Interviewer: The target is a putative transcriptional regulator from Owenweeksia hongkongensis: MVRTGKIKALREQNEMTQEVLADFLNVSQPTYARMESGRQKLRVEQLFLLAHVFRVKPIELIDLSNVL

The starting nanobody, numbered sequentially rather than by an antibody scheme, is: EVQLQASGGGLVQAGGSLRLSCAASGRTDSTYDMAWFRQAPGKEREFVTAILKRDNYPSYTDSVKGRFTISRDNAKNTVYLEMNSLKPEDTAVYYCATLRFEVDDEGYLEIVVRYWGQGTQVTVSS

Co-folded model of the target and the binder:
């Protein structure tokens, strides 16, 4: 449901560490790493916060290919 | 209940253009989050594009960005897909659909198709 590869690319393009984004989301860095690798789901509020940080619309982080 | 009528498919040469239409009828008192999907022979149905009722900017799958344009005419409850620079890889049955976005009890996003339209065949010859 979430484009985790896009999130990783955006983080790297913005030259941010996982620790910085973990702090922003109020989670541990290991938790953020699991989210970014797709091993843990993001809540919708976390998704919106990431979209805000990366200055993209939330829909750009959503993978609609699995809607079916 | 909503019914979706997709039309505008056909046979075109590579590099050509087509415009698909998807008209919604039934409960016509609201606008919908609308999407186009496609299914090529032997492949699973895949997302192509969406236009959300609350968003001025549509979303596109990477393979169609710059070539396809989704638009909406709210007065007619109709969504259009303008397809330009068509490639043989675009050959598929195209389906329009309405989407429902929900948040479950644990706060996770769920997106489901609420209504499917009938498909319209697009064939792009090389």
């Amino acid at each position: 449901m979430v484009r985790t590869g896009k999130i990783k690319a955006l983080r790297e393009q913005n030259e941010m560490t996982q620790e910085v984004l973990a702090d922003f989301l109020n989670v541990s860095q290991p938790t953020y790493a699991r989210m970014e690798s797709g091993r843990q789901k993001l809540r919708v509020e976390q998704l919106f916060l990431l979209a805000h940080v990366f200055r993209v619309k939330p829909i750009e982080l959503i993978d609609l290919s699995n809607v079916l | 209940e909503v019914q979706l009528q997709a039309s505008g498919g056909g046979l075109v040469q590579a590099g050509g253009s087509l415009r698909l239409s998807c008209a919604a009828s039934g409960r016509t008192d609201s606008t919908y989050d609308m999407a186009w999907f496609r299914q090529a022979p032997g492949k699973e149905r895949e997302f192509v594009t969406a236009i959300l009722k609350r968003d001025n900017y549509p979303s596109y799958t990477d393979s169609v960005k710059g070539r396809f344009t989704i638009s909406r005419d709210n007065a007619k409850n109709t969504v259009y897909l303008e397809m330009n620079s068509l490639k043989p890889e675009d050959t598929a049955v195209y389906y329009c659909a309405t989407l429902r976005f929900e948040v479950d009890d644990e706060g996770y996003l769920e997106i489901v198709v609420r209504y499917w339209g009938q498909g319209t065949q697009v064939t792009v010859s090389s």

How does it sit?

Designer: Computation supplies both the structures and the verdicts on binding; nothing is measured. CDR3 lies along the target's Lys41 to Val44 and reaches its Met1, Ile62, Leu64 and Val67. CDR2 meets the target's Lys57 and Ile59, while framework residues cover its Leu64, Val67 and Leu68.

Interviewer: Leu109 in CDR3 rests on the target's Val44 and Ile62. Does L109W bring stronger binding?

Designer: Yes, stronger binding is predicted. Tryptophan keeps both contacts, adds the target's Met1, Val2, Arg43 and Leu47, and hydrogen-bonds to its Leu42 backbone. The larger ring probably fills this mostly hydrophobic patch more fully. This variant becomes the template, our best design so far.

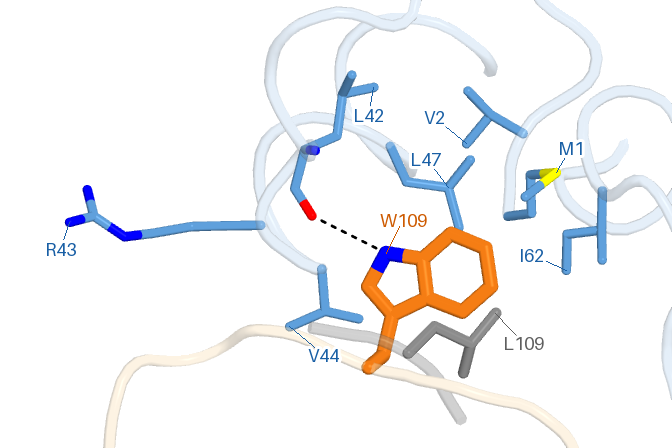
L109W among the target's Met1, Leu42, Val44 and Ile62, with the old side chain gray, the new one orange and target residues blue. Only one of the repeated predictions is pictured each time, with dashes for its possible hydrogen bonds; only those that persist from model to model count as bonds in the text.

Interviewer: Asp55 in CDR2 now just grazes the target's Lys57 and Pro58. What consequence does D55R have?

Designer: Predicted binding becomes much weaker, and no reliable pose emerges. Aspartate formed a salt bridge with that lysine in the starting design, so arginine plausibly brings repulsion.

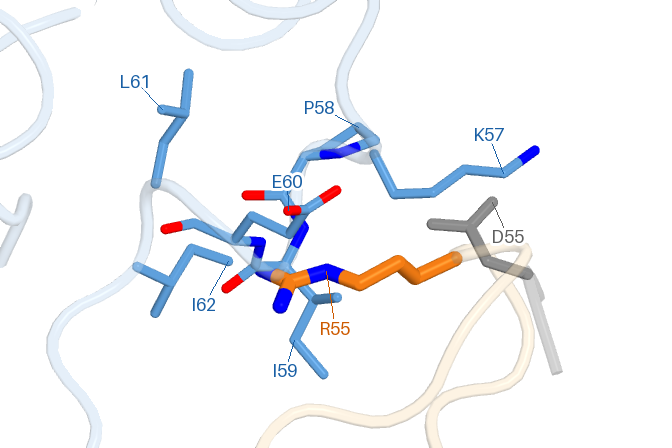
D55R laid onto the earlier pose, near the target's Lys57, Pro58 and Ile59.

Interviewer: Ile111 in CDR3 sits against the target's Ile62, Leu64 and Val67. Would I111T bind better or worse than the template?

Designer: Far worse, by prediction, with no convincing placement. Threonine's hydroxyl is probably unwelcome among those greasy side chains.

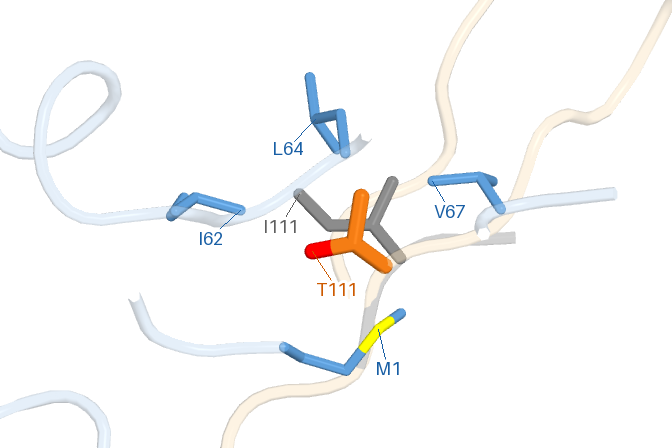
I111T beside the target's Met1, Ile62, Leu64 and Val67.

Interviewer: How would you categorise I111V, at the same hydrophobic spot?

Designer: Affinity-neutral in the model, so isoleucine stays. Valine keeps all three contacts. It is nearly threonine's shape, which suggests that polarity was the trouble.

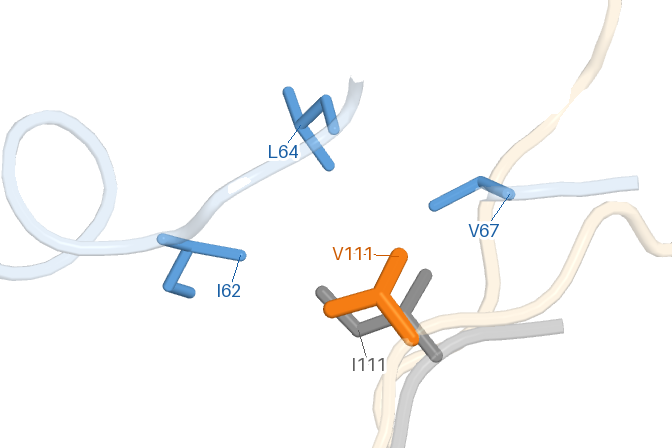
I111V against the target's Ile62, Leu64 and Val67.

Interviewer: The binder's Pro58, in CDR2, has no consistent target contact. Gain, loss or no change from P58T?

Designer: A large predicted loss, leaving the pose uncertain. The contacts don't explain it.

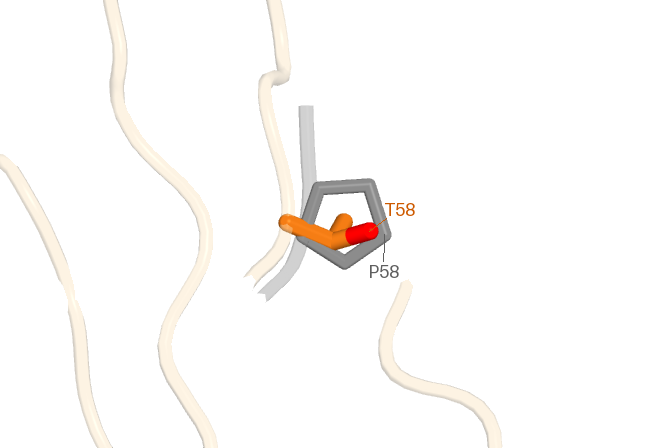
P58T laid onto the earlier pose, with no target residue close enough to draw.

Interviewer: Now combine P58T with W109L and V112T. Pro58 is off the interface, Trp109 fills its broad patch, and Val112 in CDR3 brushes the target's Val67. Is it true that binding would be unaffected?

Designer: No, it is predicted to rise. Thr58 makes no lasting contact, Leu109 returns to the target's Val44 and Ile62, and Thr112 still skims its Val67. The binder's Phe101 trades the target's Val44 for Leu64, while its Tyr57 and Ser59 lose contacts. No single swap can take the credit. Since P58T alone hurt and tryptophan earlier helped, their effects seem to depend on context. All three swaps enter the template.

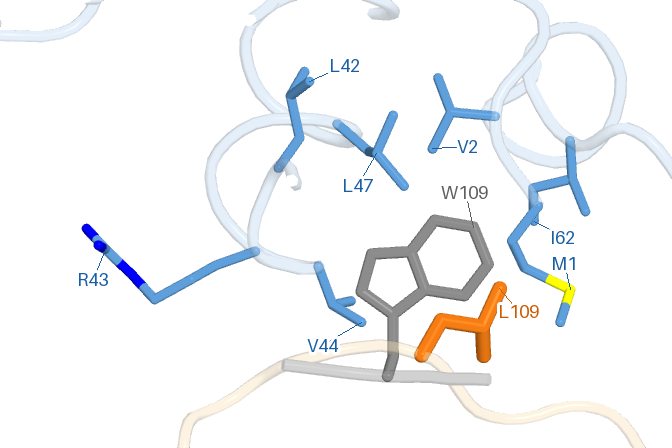
W109L, one of three swaps, near the target's Met1, Leu42, Val44 and Ile62.

Interviewer: Leu99 in CDR3 only lightly meets the target's Val67. Does L99V strengthen binding?

Designer: No, modelled binding weakens sharply. Valine has no regular contact, and the framework's Phe37, Arg45 and Trp116 all lose the target's Leu68. A new hydrogen bond involving the binder's Glu106 and the target's Arg43 doesn't compensate. Leucine may support the surface that receives the target's tail.

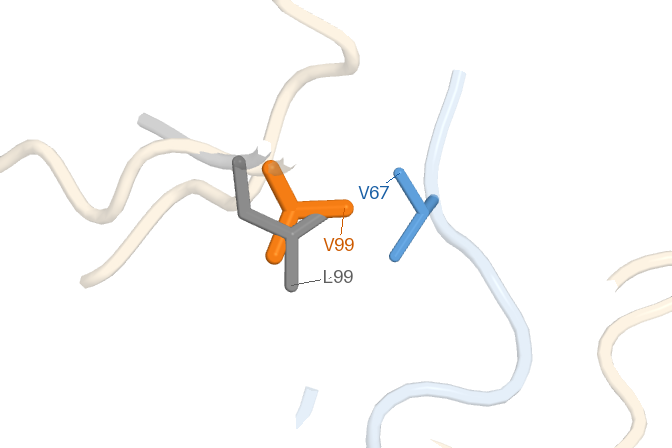
L99V near the target's Val67.

Interviewer: Tyr57 in CDR2 now leans on the target's Ile59 and Glu60. What does Y57G do to binding?

Designer: It is predicted to become stronger. Glycine scarcely reaches the target, but the binder's Asp55 gains a backbone hydrogen bond with the target's Lys57, and Ser59 regains the target's Ile59. Removing the ring may let CDR2 settle better. That apparently outweighs lost packing by the binder's Phe47 and Phe101, and its Lys65 nearing the target's like-charged Arg3. Gly57 joins the template.

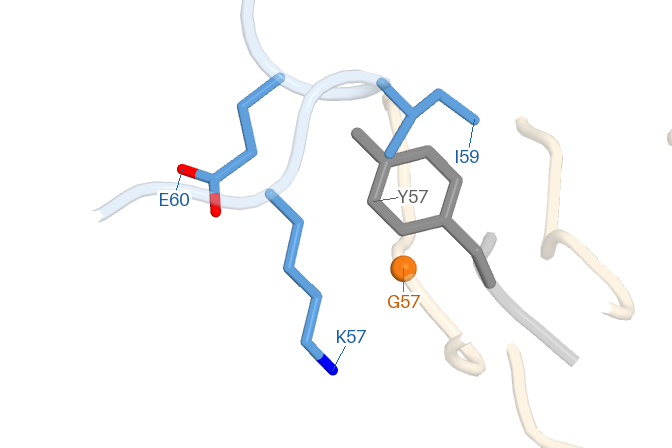
Y57G near the target's Lys57, Ile59 and Glu60.

Interviewer: Here Ile111 contacts the target's Met1, Leu64 and Val67. Would I111V bind better or worse?

Designer: Neither; the prediction is about the same. Valine reaches the same residues, so the extra carbon seems dispensable. The template stands.

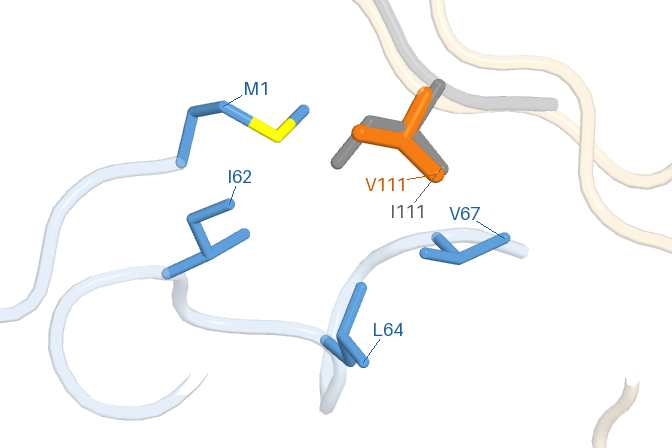
I111V beside the target's Met1, Ile62, Leu64 and Val67.

Interviewer: Tyr32 in CDR1 has no sustained contact with the target. Which category fits Y32S?

Designer: Neutral for predicted affinity, so it isn't kept. Serine makes no steady contact either, which probably explains the indifference.

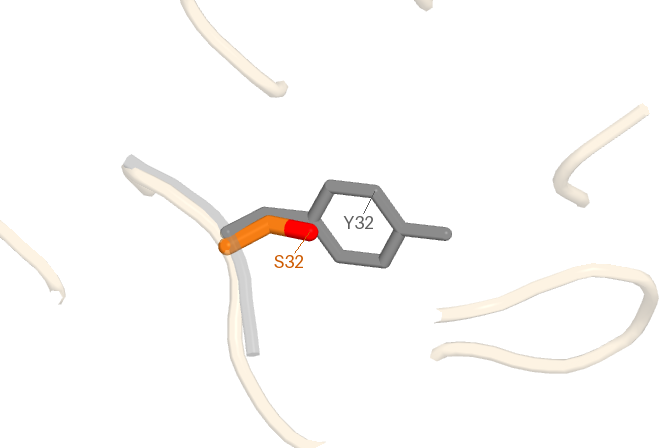
Y32S, with no target residue within drawing range.

Interviewer: Take K53L, R54K and I111V together. In CDR2, Lys53 has no regular partner and Arg54 grazes the target's Phe48; Ile111 holds its hydrophobic patch. Gain, loss or no change?

Designer: No real change is expected, and none carries forward. Leu53 and Lys54 stay clear, while Val111 preserves the packing. The glancing Phe48 contact appears to matter little.

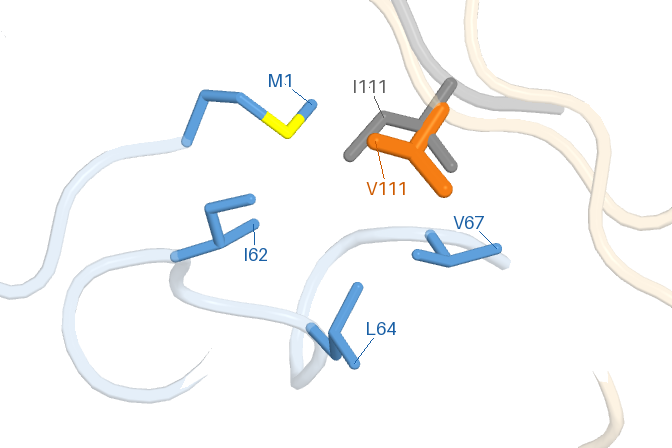
I111V, from the variant with K53L and R54K, beside the target's Met1, Leu64 and Val67.

Interviewer: Leu109 lies against the target's Val44 and Ile62. Would L109R leave binding unaffected?

Designer: No, computed binding drops steeply, without a dependable pose. This site has accepted leucine and tryptophan, so burying a charge there is the likely problem.

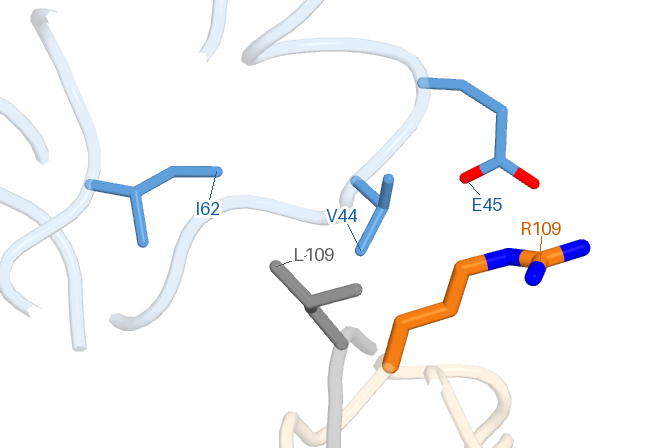
L109R near the target's Val44, Glu45 and Ile62.

Interviewer: The binder's Thr58 now brushes the target's Ile59 and Glu60. Does T58A bring stronger binding?

Designer: No, predicted binding matches the template, which keeps threonine. Alanine makes the same faint contacts, suggesting that the hydroxyl contributes little.

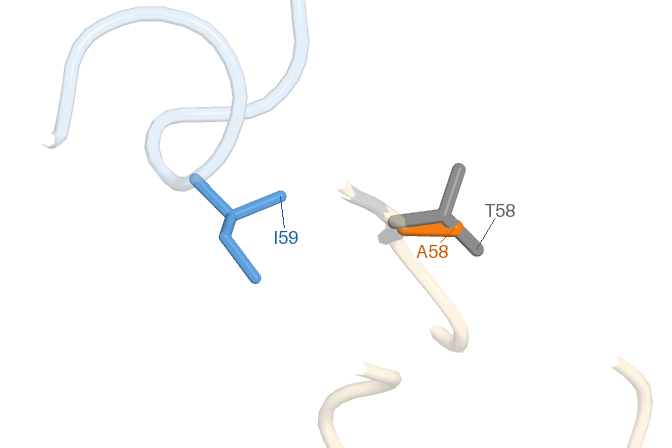
T58A near the target's Ile59.

Interviewer: Tyr108 in CDR3 spans the target's Lys41, Leu42 and Arg43. What follows from Y108S?

Designer: Binding is expected to weaken. Serine packs only against Lys41, though it hydrogen-bonds to the Leu42 backbone, and the binder's Asp104 gains a salt bridge with Lys41. Those polar gains apparently can't replace a broad ring lying along the segment.

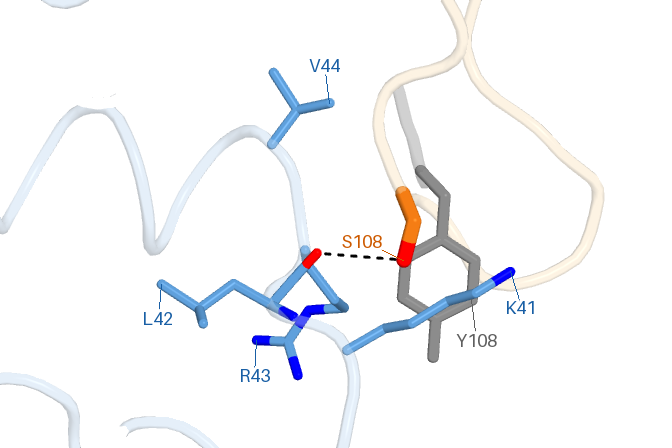
Y108S beside the target's Lys41, Leu42 and Arg43.

Interviewer: Consider T31V, Y32S and I111V. The two CDR1 residues lack steady contacts, and Ile111 meets the target's Met1, Leu64 and Val67. Better or worse than the template?

Designer: About the same in the model, so the template stays. Val31 and Ser32 remain off the interface and Val111 keeps those partners, presumably leaving the fit intact.

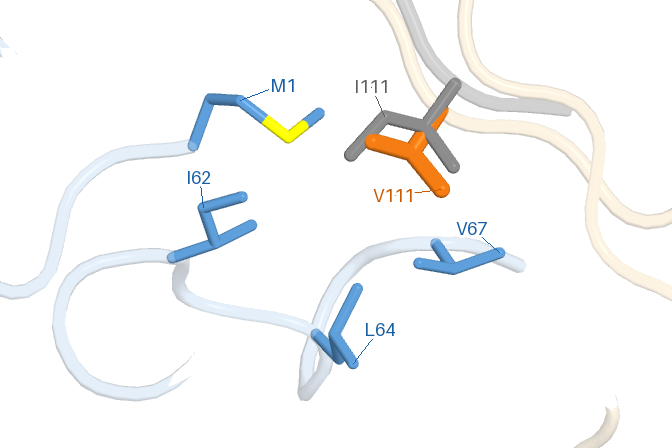
I111V, from the variant with T31V and Y32S, against the target's Met1, Leu64 and Val67.

Interviewer: And how would you classify D33A, I111V and R114D? Asp33 in CDR1 and Arg114 in CDR3 have no consistent target partners; Ile111 has the same three.

Designer: Affinity-neutral, as computed, and not adopted. Val111 retains its contacts and the binder's Phe101 picks up the target's Ile62. Ala33 and Asp114 stay out of contact, probably why the charge changes are tolerated.

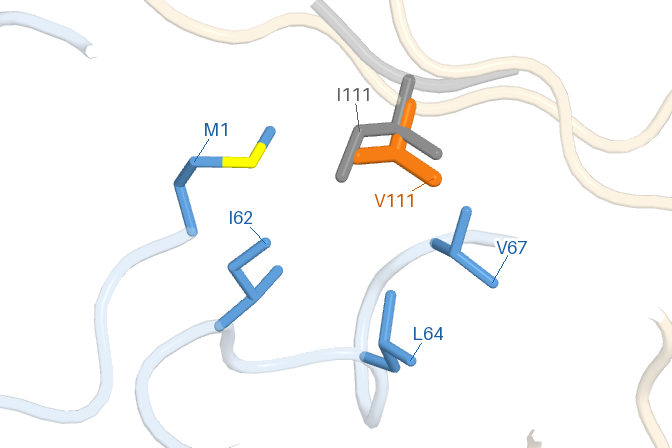
I111V, from the variant with D33A and R114D, beside the target's Met1, Ile62, Leu64 and Val67.

Interviewer: Which design is best overall?

Designer: The one carrying Y57G, P58T and V112T, with leucine restored at 109. It has a confidently modelled interface and is predicted to bind far better than the start: EVQLQASGGGLVQAGGSLRLSCAASGRTDSTYDMAWFRQAPGKEREFVTAILKRDNGTSYTDSVKGRFTISRDNAKNTVYLEMNSLKPEDTAVYYCATLRFEVDDEGYLEITVRYWGQGTQVTVSS

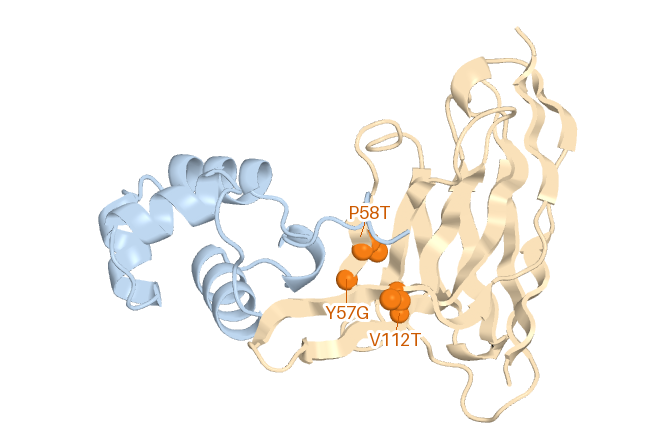
The final complex, with the target pale blue, the binder pale orange and side chains that differ from the start as orange spheres.

Interviewer: So what does this target want from a binder?

Designer: The predictions favor hydrophobic coverage. Binder position 109 wants a nonpolar side chain against the target's Val44 and Ile62, with leucine or tryptophan depending on context. Position 111 takes isoleucine or valine against the target's Met1, Leu64 and Val67. Tyr108 should keep its ring along the target's Lys41 to Arg43, beside Gly107's backbone hydrogen bond to the target's Val44. Leu99 appears to help the framework's Phe37, Arg45 and Trp116 hold the target's Leu68.

In CDR2, they favor Asp55 facing the target's Lys57 and glycine at binder position 57. The CDR1 positions tried look permissive. They disfavor arginine at 55 or 109, threonine at 111, valine at 99, serine at 108, and P58T made alone alongside Trp109.